Stepwise replacements in a nanobody designed against precorrin-2 dehydrogenase

The target was precorrin-2 dehydrogenase from Deferribacterales.

Target sequence: MFPLLFKLSDKKLLFIGGGNVAKRKLLSILNQSSPEVTIISKELHPDIKKLLSSNKITWINSNFKEELLKEKYYFAFICTDDKELNRKAALILKKLGTPVNICDNKELSDFFMPAVISQDDITISVSTKGKSPAFAKQLKEVISKTLKGLK

Starting nanobody, numbered sequentially: QVKLEESGGGLVQAGGSLRLSCAASERTFSNKAMAWFRQAPGAEREFVAVIGWNGGNTYYADSVKGRFTISRDNAKVTVYLQMNNLKREDTAVYFCAVGKYNVVTTTSSDYDYWGQGTQVTVSS

Backbone model:
């Protein structure tokens, strides 16, 4: 795996699923960028719902179906509690040329989200290549405290 | 007070075409999904079509797929419904609708602002 920094502002991102996992990933992205986001889900986490006053975030209130894909997306995040739906959605999106991140299938995922630290003009990402999320989180905390100690 | 104003309704023979327009007085509606619903005499209001804020994410009721096309012009804050190959079953009052939130949905209760409607009558 090789780390890259992508400019996501004004890019079109897709989320399939609107629960806690989708919320966490969406908020992490929105802290660092201003993409256009479409979310396909039958239910939507209240914290995401509060963001719908902006045209940057669109909720398609439906279960996922292939015919709902009317736009080309830069990246897709697939995070429902239905493993079979997640797999089917991933294969459809990959065939359309959209890279996917799947919450329950590392082998089908084209990219991963690292732990991210952003201060001023610096971005630091920490990845244990999916082997130790707890250690990646611990490293993020140590590095964040160290940065606050620098002038 | 929000205003939605439909126009373009009228009497048309079966097989004919009409184009409906709905102009919004609130410029922020260009940031929202906009939809068309219709209500035939003695029937409940039913979904016709919806379009996302940027002109994408268009969806249609099965009864109108292939015959109707929804589009929008955000500079004019206007949504359109092109209706081709009209049938007698298409006779209804057509309403445009916009929600408070940017939601693409077929459910009428998700829409907060409604026009007064424009009559479409299809004769044989």

All structures were modeled, and every statement about binding is a prediction from those models rather than a measurement.

Step 1. V104N replaced a CDR3 valine that packed against target Ile60 and formed backbone hydrogen bonds with target Trp59 and Asn61. Predicted recognition of the target was much poorer, and no reliable complex emerged. Asparagine probably lacked both the nonpolar surface and the strand preference that suited valine to this pairing.

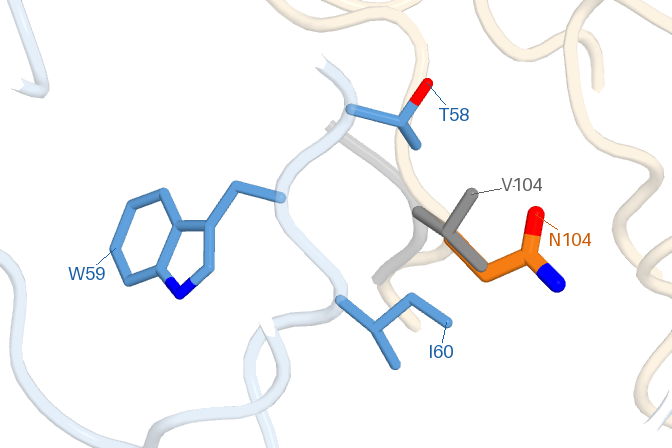
V104N (old side chain gray, new orange) is overlaid on the parent pose beside target Thr58, Trp59 and Ile60 (blue). These views use one predicted model apiece and draw its polar contacts as dashes; the text counts only contacts that most of the models share.

Step 2. G56H replaced a CDR2 glycine that only grazed target Glu71. The variant showed a predicted affinity gain and became the parent sequence. His56 packed against Glu71, plausibly supplying surface that glycine could not. Elsewhere, binder Trp53 and Asn57 engaged target Thr58, and framework Lys65 formed a salt bridge with target Glu67, although binder Asn31 and Tyr59 lost contacts.

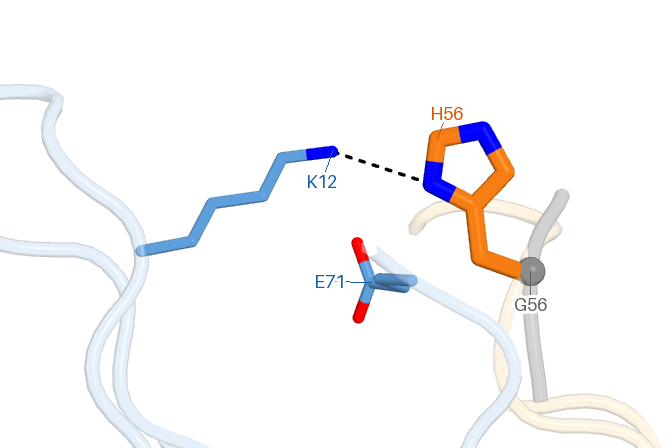
G56H is shown with target Lys12 and Glu71.

Step 3. N57S+T58S+V103F+D110V altered CDR2 and CDR3. Binder Asn57 had packed against target Thr58 and Ile60 and hydrogen-bonded to Glu71, and binder Val103 had rested on target Trp59. Binder Thr58 and Asp110 had merely brushed the target. The combination was likely very detrimental to binding and gave no dependable pose. Shortening Asn57 or enlarging Val103 may have spoiled the fit, but neither was tested alone.

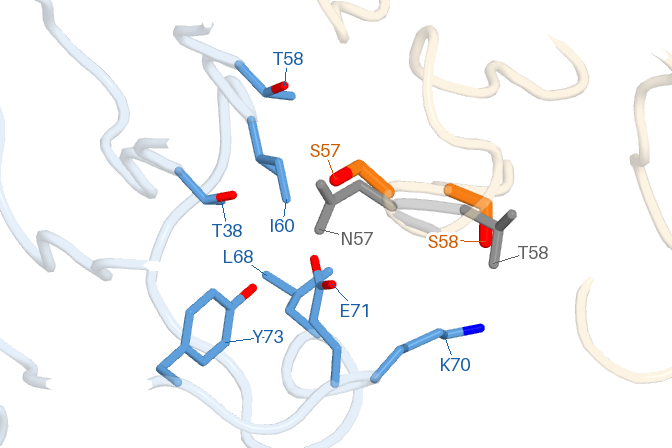
N57S and T58S are shown with target residues including Thr58, Ile60, Lys70 and Glu71.

Step 4. N54S+H56K+S109T+Y111V removed the His56 packing on target Glu71 and the marginal contacts of Asn54 with target Glu36 and Glu71. Binder Ser109 and Tyr111 had no persistent partner. The set probably impaired binding severely, and the complex could not be modeled with confidence. Lysine might have been expected to suit a nearby glutamate, but any benefit was hidden within the group.

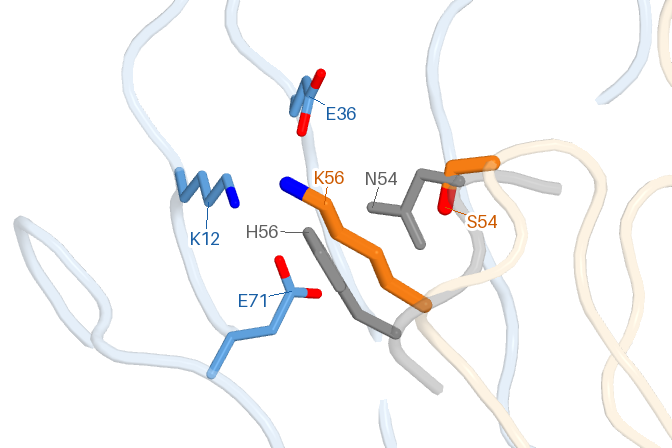
H56K and N54S are shown with target Lys12, Glu36 and Glu71.

Step 5. H56D+N57G replaced two CDR2 residues contacting target Glu71, with Asn57 also lying against target Thr58 and Ile60. The mutant was classified as strongly affinity-reducing in prediction, with no credible pose. Charge repulsion between Asp56 and Glu71, loss of the Asn57 side chain, or both could have been responsible.

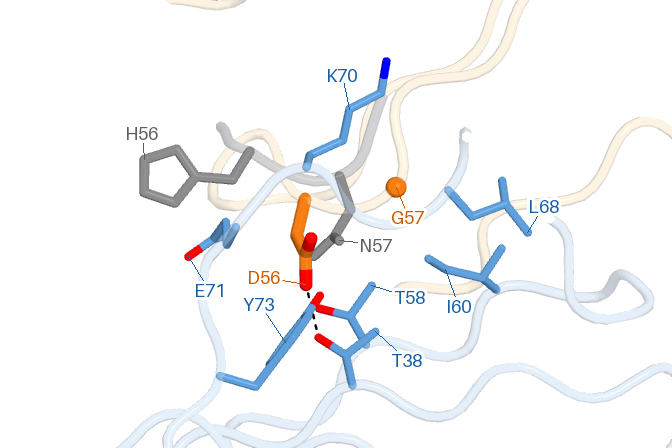
H56D and N57G are shown with target residues including Thr58, Ile60 and Glu71.

Step 6. Y101Q replaced a CDR3 tyrosine lying against Leu52 and Ser53 of a target helix. Modeled recognition was poorer than with the parent sequence. Gln101 still packed against Leu52 but no longer against Ser53, suggesting that the slimmer side chain covered less of the helix in this background.

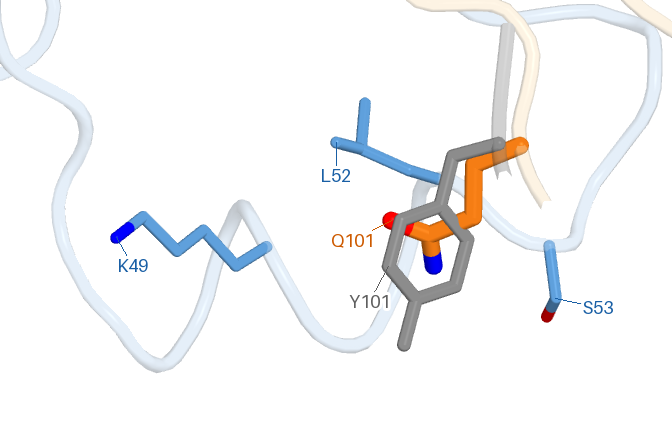
Y101Q is shown with target Lys49, Leu52 and Ser53.

Step 7. W53I+Y101Q paired the same glutamine with replacement of CDR2 Trp53, which had packed against target Glu36 and Lys56 and hydrogen-bonded to Thr58. The result was a predicted affinity gain, and both replacements entered the parent sequence. Ile53 scarcely reached target Thr58, while Gln101 kept its Leu52 contact and added a hydrogen bond to the backbone of target Lys49. Binder Asn57 switched its hydrogen bond from target Glu71 to Thr38. Since Y101Q alone had been unfavorable, the smaller residue at position 53 may have let the loops settle differently.

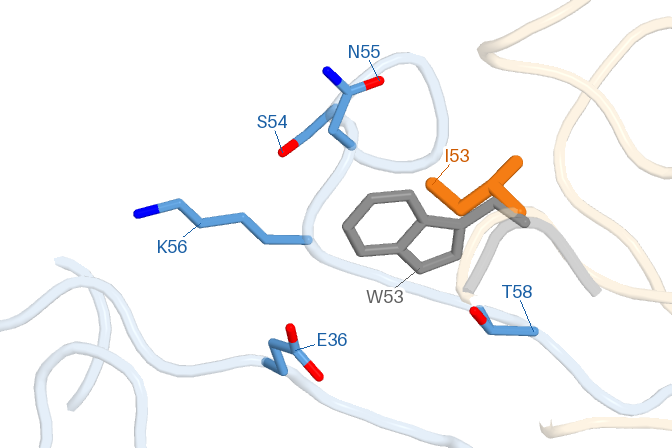
W53I is shown with target residues including Glu36, Lys56 and Thr58.

Step 8. N54D replaced a CDR2 asparagine that now hydrogen-bonded to target Glu71. It was likely highly detrimental to binding, and no trustworthy pose was obtained. Aspartate is nearly identical in shape, so the probable cause was exchanging a hydrogen-bond donor for a negative charge near target Glu36 and Glu71.

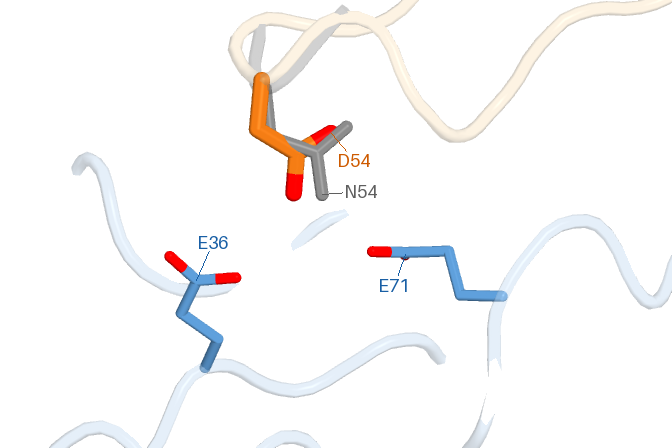
N54D is overlaid on the parent pose beside target Glu36 and Glu71.

Step 9. V104Y put an aromatic ring in place of the valine that paired with the target backbone and packed against Ile60. It probably impaired binding greatly, leaving the nanobody without a reliable placement. Together with step 1, this suggested a site requiring a compact nonpolar side chain.

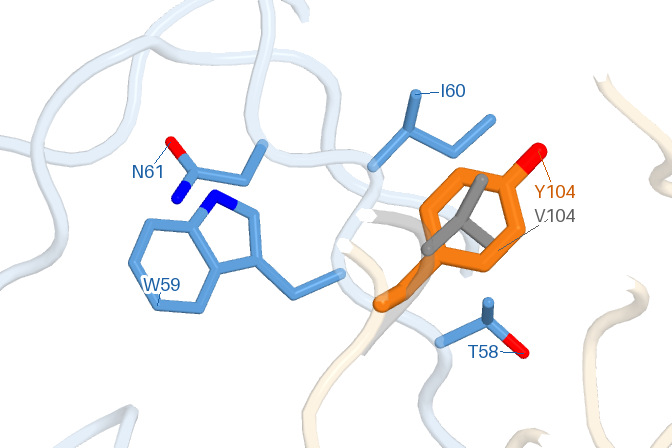
V104Y is overlaid on the parent pose beside target Thr58 to Asn61.

Step 10. I53W+T107S restored tryptophan where isoleucine had grazed target Thr58 and altered a CDR3 threonine with no lasting contact. The predicted classification was strongly affinity-reducing. Trp53 again packed against target Glu36 and hydrogen-bonded to Thr58, and binder Asn57 returned from target Thr38 to Glu71. Ser107 remained unengaged. The arrangement adopted in step 7 thus appeared partly undone, although the contacts did not explain the size of the loss.

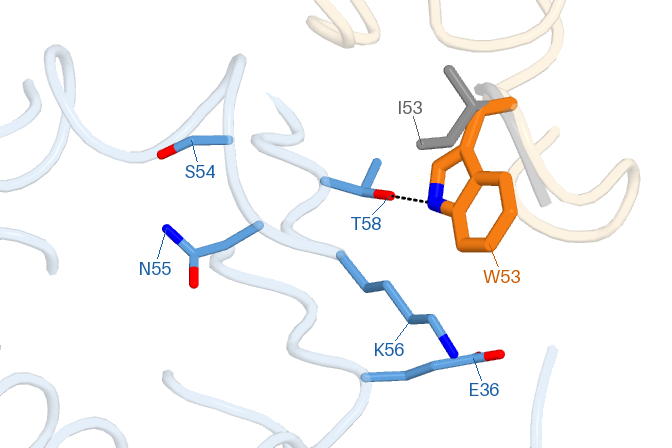
I53W is shown with target residues including Glu36, Lys56 and Thr58.

Step 11. I53W+H56G+Q101Y+T106G restored the starting sequence apart from position 106, which had no steady contact. In the parent sequence, Ile53 grazed target Thr58, His56 lay against Glu71, and Gln101 engaged Lys49 and Leu52. Predicted recognition was far poorer. Trp53 made extensive contacts with target Glu36, Asn55, Lys56 and Thr58, but the His56 packing and the hydrogen bonds to target Lys49 and Thr38 disappeared. The tryptophan contacts apparently did not compensate.

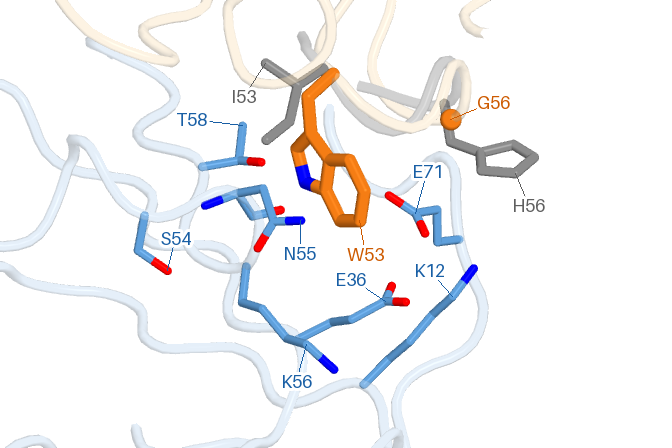
I53W and H56G are shown with target residues including Glu36, Asn55, Thr58 and Glu71.

Step 12. N102K replaced a CDR3 asparagine that packed against and hydrogen-bonded to target Thr58, bonded to the Ile57 backbone, and paired backbone to backbone with Trp59. The variant showed a large predicted affinity loss and no convincing pose. A long, charged lysine presumably could not reproduce the close-range bonds of the short amide.

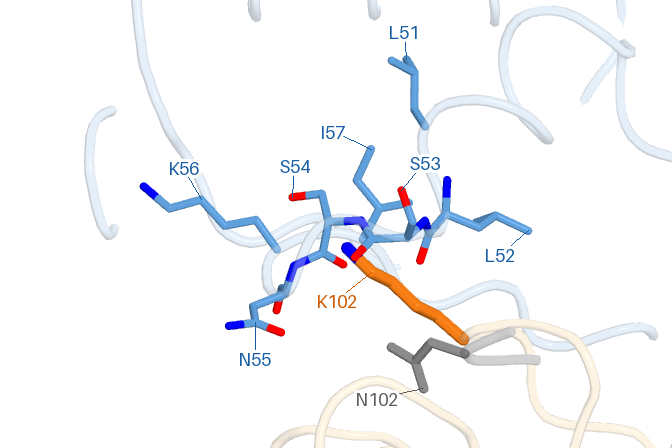
N102K is overlaid on the parent pose beside target Leu51 to Ile57.

Step 13. V104A trimmed the valine lying against target Ile60 to a methyl side chain. This was likely very detrimental to binding, as no dependable complex formed. Alanine can make the same backbone bonds, so the result pointed to valine's branched shape and strand preference, consistent with the asparagine and tyrosine variants.

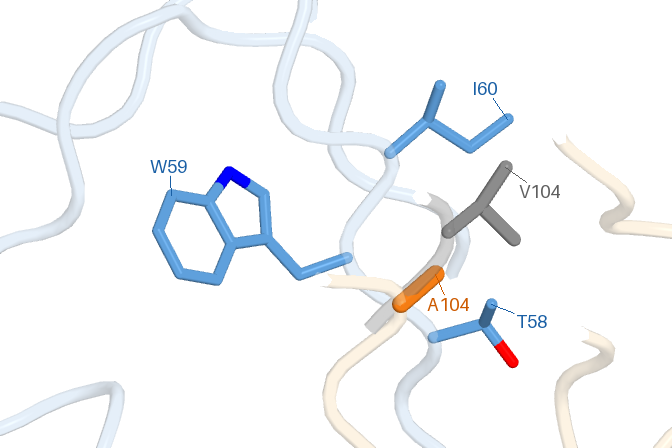
V104A is shown with target Thr58, Trp59 and Ile60.

Step 14. G52S+N54P replaced a CDR2 glycine at the margin of target Thr58 and the asparagine bonded to target Glu71. The pair probably impaired binding severely, and placement became uncertain. Proline cannot donate that hydrogen bond and restricts the backbone, while serine may have crowded the loop. Their effects were not separated.

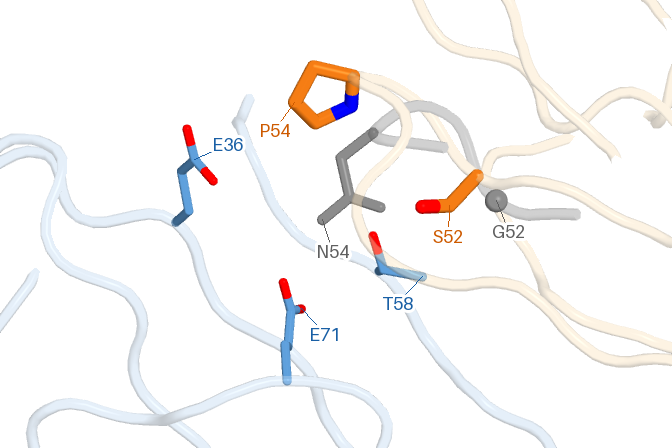
N54P and G52S are shown with target Glu36, Thr58 and Glu71.

Step 15. N31V+Q101R+V103I+D110Y altered Gln101, which engaged target Lys49 and Leu52, and Val103, which rested on target Trp59. Binder Asn31 had no steady partner, and Asp110 grazed target Asn61. The mutant was predicted to be strongly affinity-reducing and lacked a reliable pose. Arginine near target Lys49 and Lys50 was one possible liability among several.

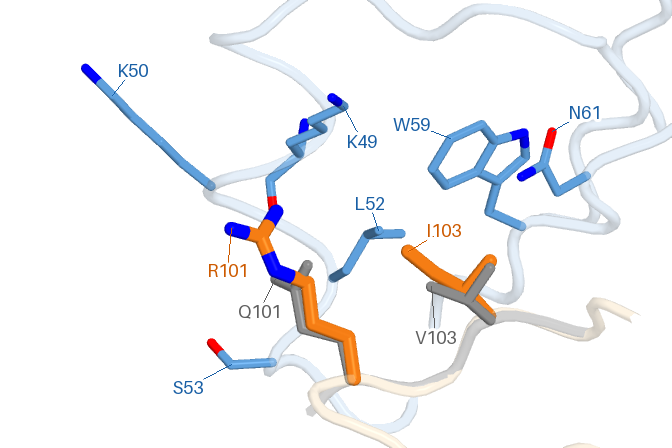
V103I and Q101R are overlaid on the parent pose beside target residues including Lys49, Leu52 and Trp59.

Step 16. N31D+T58N+Y59R+N102D altered the Asn102 anchor on the target strand and binder Tyr59, which packed against target Leu68 and hydrogen-bonded to target Lys65. Binder Asn31 and Thr58 had made little or no contact. Modeled recognition was much poorer, with no credible complex. Asp102 could not donate a side-chain hydrogen bond, and Arg59 may have been repelled by target Lys65, but neither explanation was isolated.

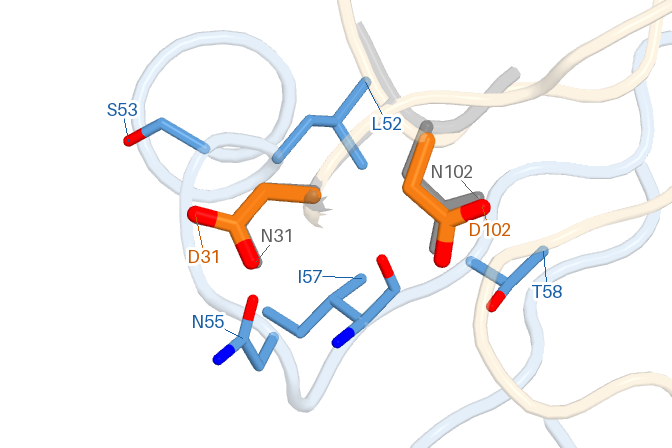
N102D and N31D are overlaid on the parent pose beside target residues including Asn55, Ile57 and Thr58.

Step 17. N102V+D110T replaced the asparagine bonded to target Ile57, Thr58 and Trp59, and the aspartate skimming target Asn61. Predicted affinity fell sharply, and no pose could be trusted. Loss of the Asn102 amide was the likelier cause, in keeping with step 12, although D110T may have contributed.

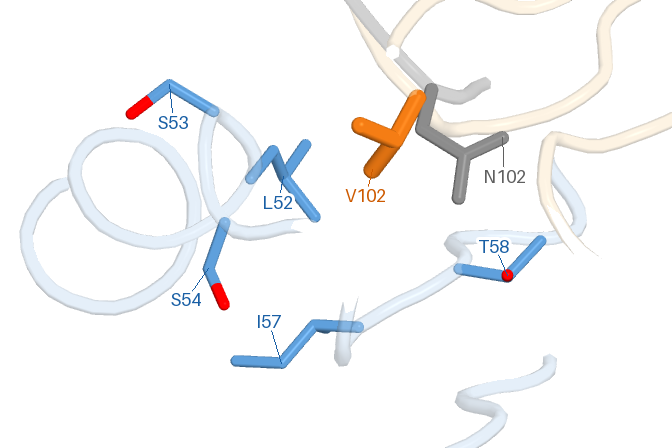
N102V is overlaid on the parent pose beside target residues including Leu52, Ile57 and Thr58.

Step 18. T28I+K32R+I53W+T107S added two CDR1 replacements to the pair from step 10. Of the old residues, only Ile53 touched the target, lightly at Thr58. The combination was likely beneficial for binding and was retained. None of the new side chains made a steady contact, but binder Asn31 gained hydrogen bonds to the backbone of target Leu52, Ser53 and Asn55. The contrast with step 10 implicated T28I, K32R or both, perhaps through reshaping of CDR1.

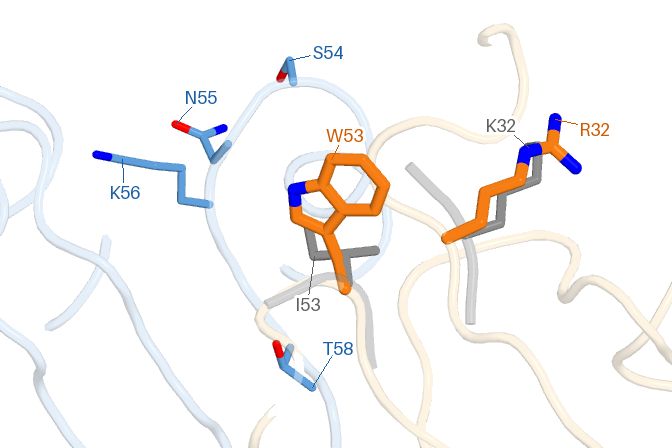
I53W and K32R are shown with target Ser54, Asn55, Lys56 and Thr58.

The step 18 variant was the best design overall. It differed from the start by T28I+K32R+G56H+Y101Q+T107S, had a confidently modeled interface, and was predicted to bind far better.

Final sequence: QVKLEESGGGLVQAGGSLRLSCAASERIFSNRAMAWFRQAPGAEREFVAVIGWNGHNTYYADSVKGRFTISRDNAKVTVYLQMNNLKREDTAVYFCAVGKQNVVTTSSSDYDYWGQGTQVTVSS

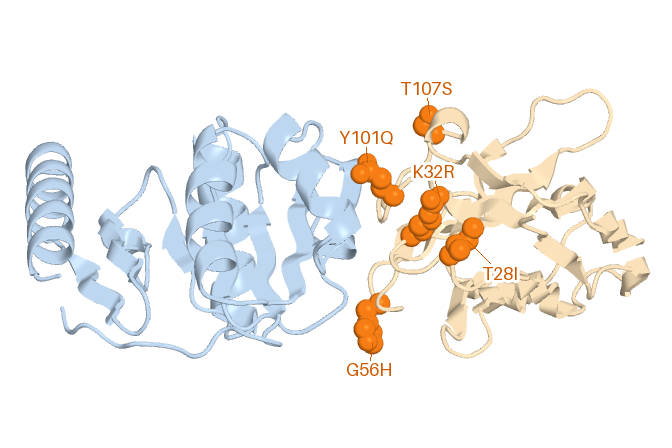
The final complex is shown with the target pale blue, the binder pale orange, and side chains differing from the start as orange spheres.

Overall, the predictions favored a binder whose CDR3 paired with the target strand from Ile57 to Asn61, using a short amide at position 102, valine at 103 against Trp59, and a compact, branched, nonpolar residue at 104 against Ile60. In CDR2, they favored neutral Asn54 and His56 beside target Glu71, Asn57 across target Thr38, Thr58 and Ile60, and aromatic Tyr59 against target Leu68. Binder Asn31 and Gln101 supplied hydrogen bonds to the backbone in and just beyond the target helix bearing Leu52, although the value of Gln101 and of the residue at 53 depended on the surrounding sequence. Support for positions 31, 57, 59 and 103 came only from contacts and combined replacements. The models argued against negative charge near target Glu36 and Glu71, loss of the Asn102 amide, and a smaller, bulkier or polar residue at 104.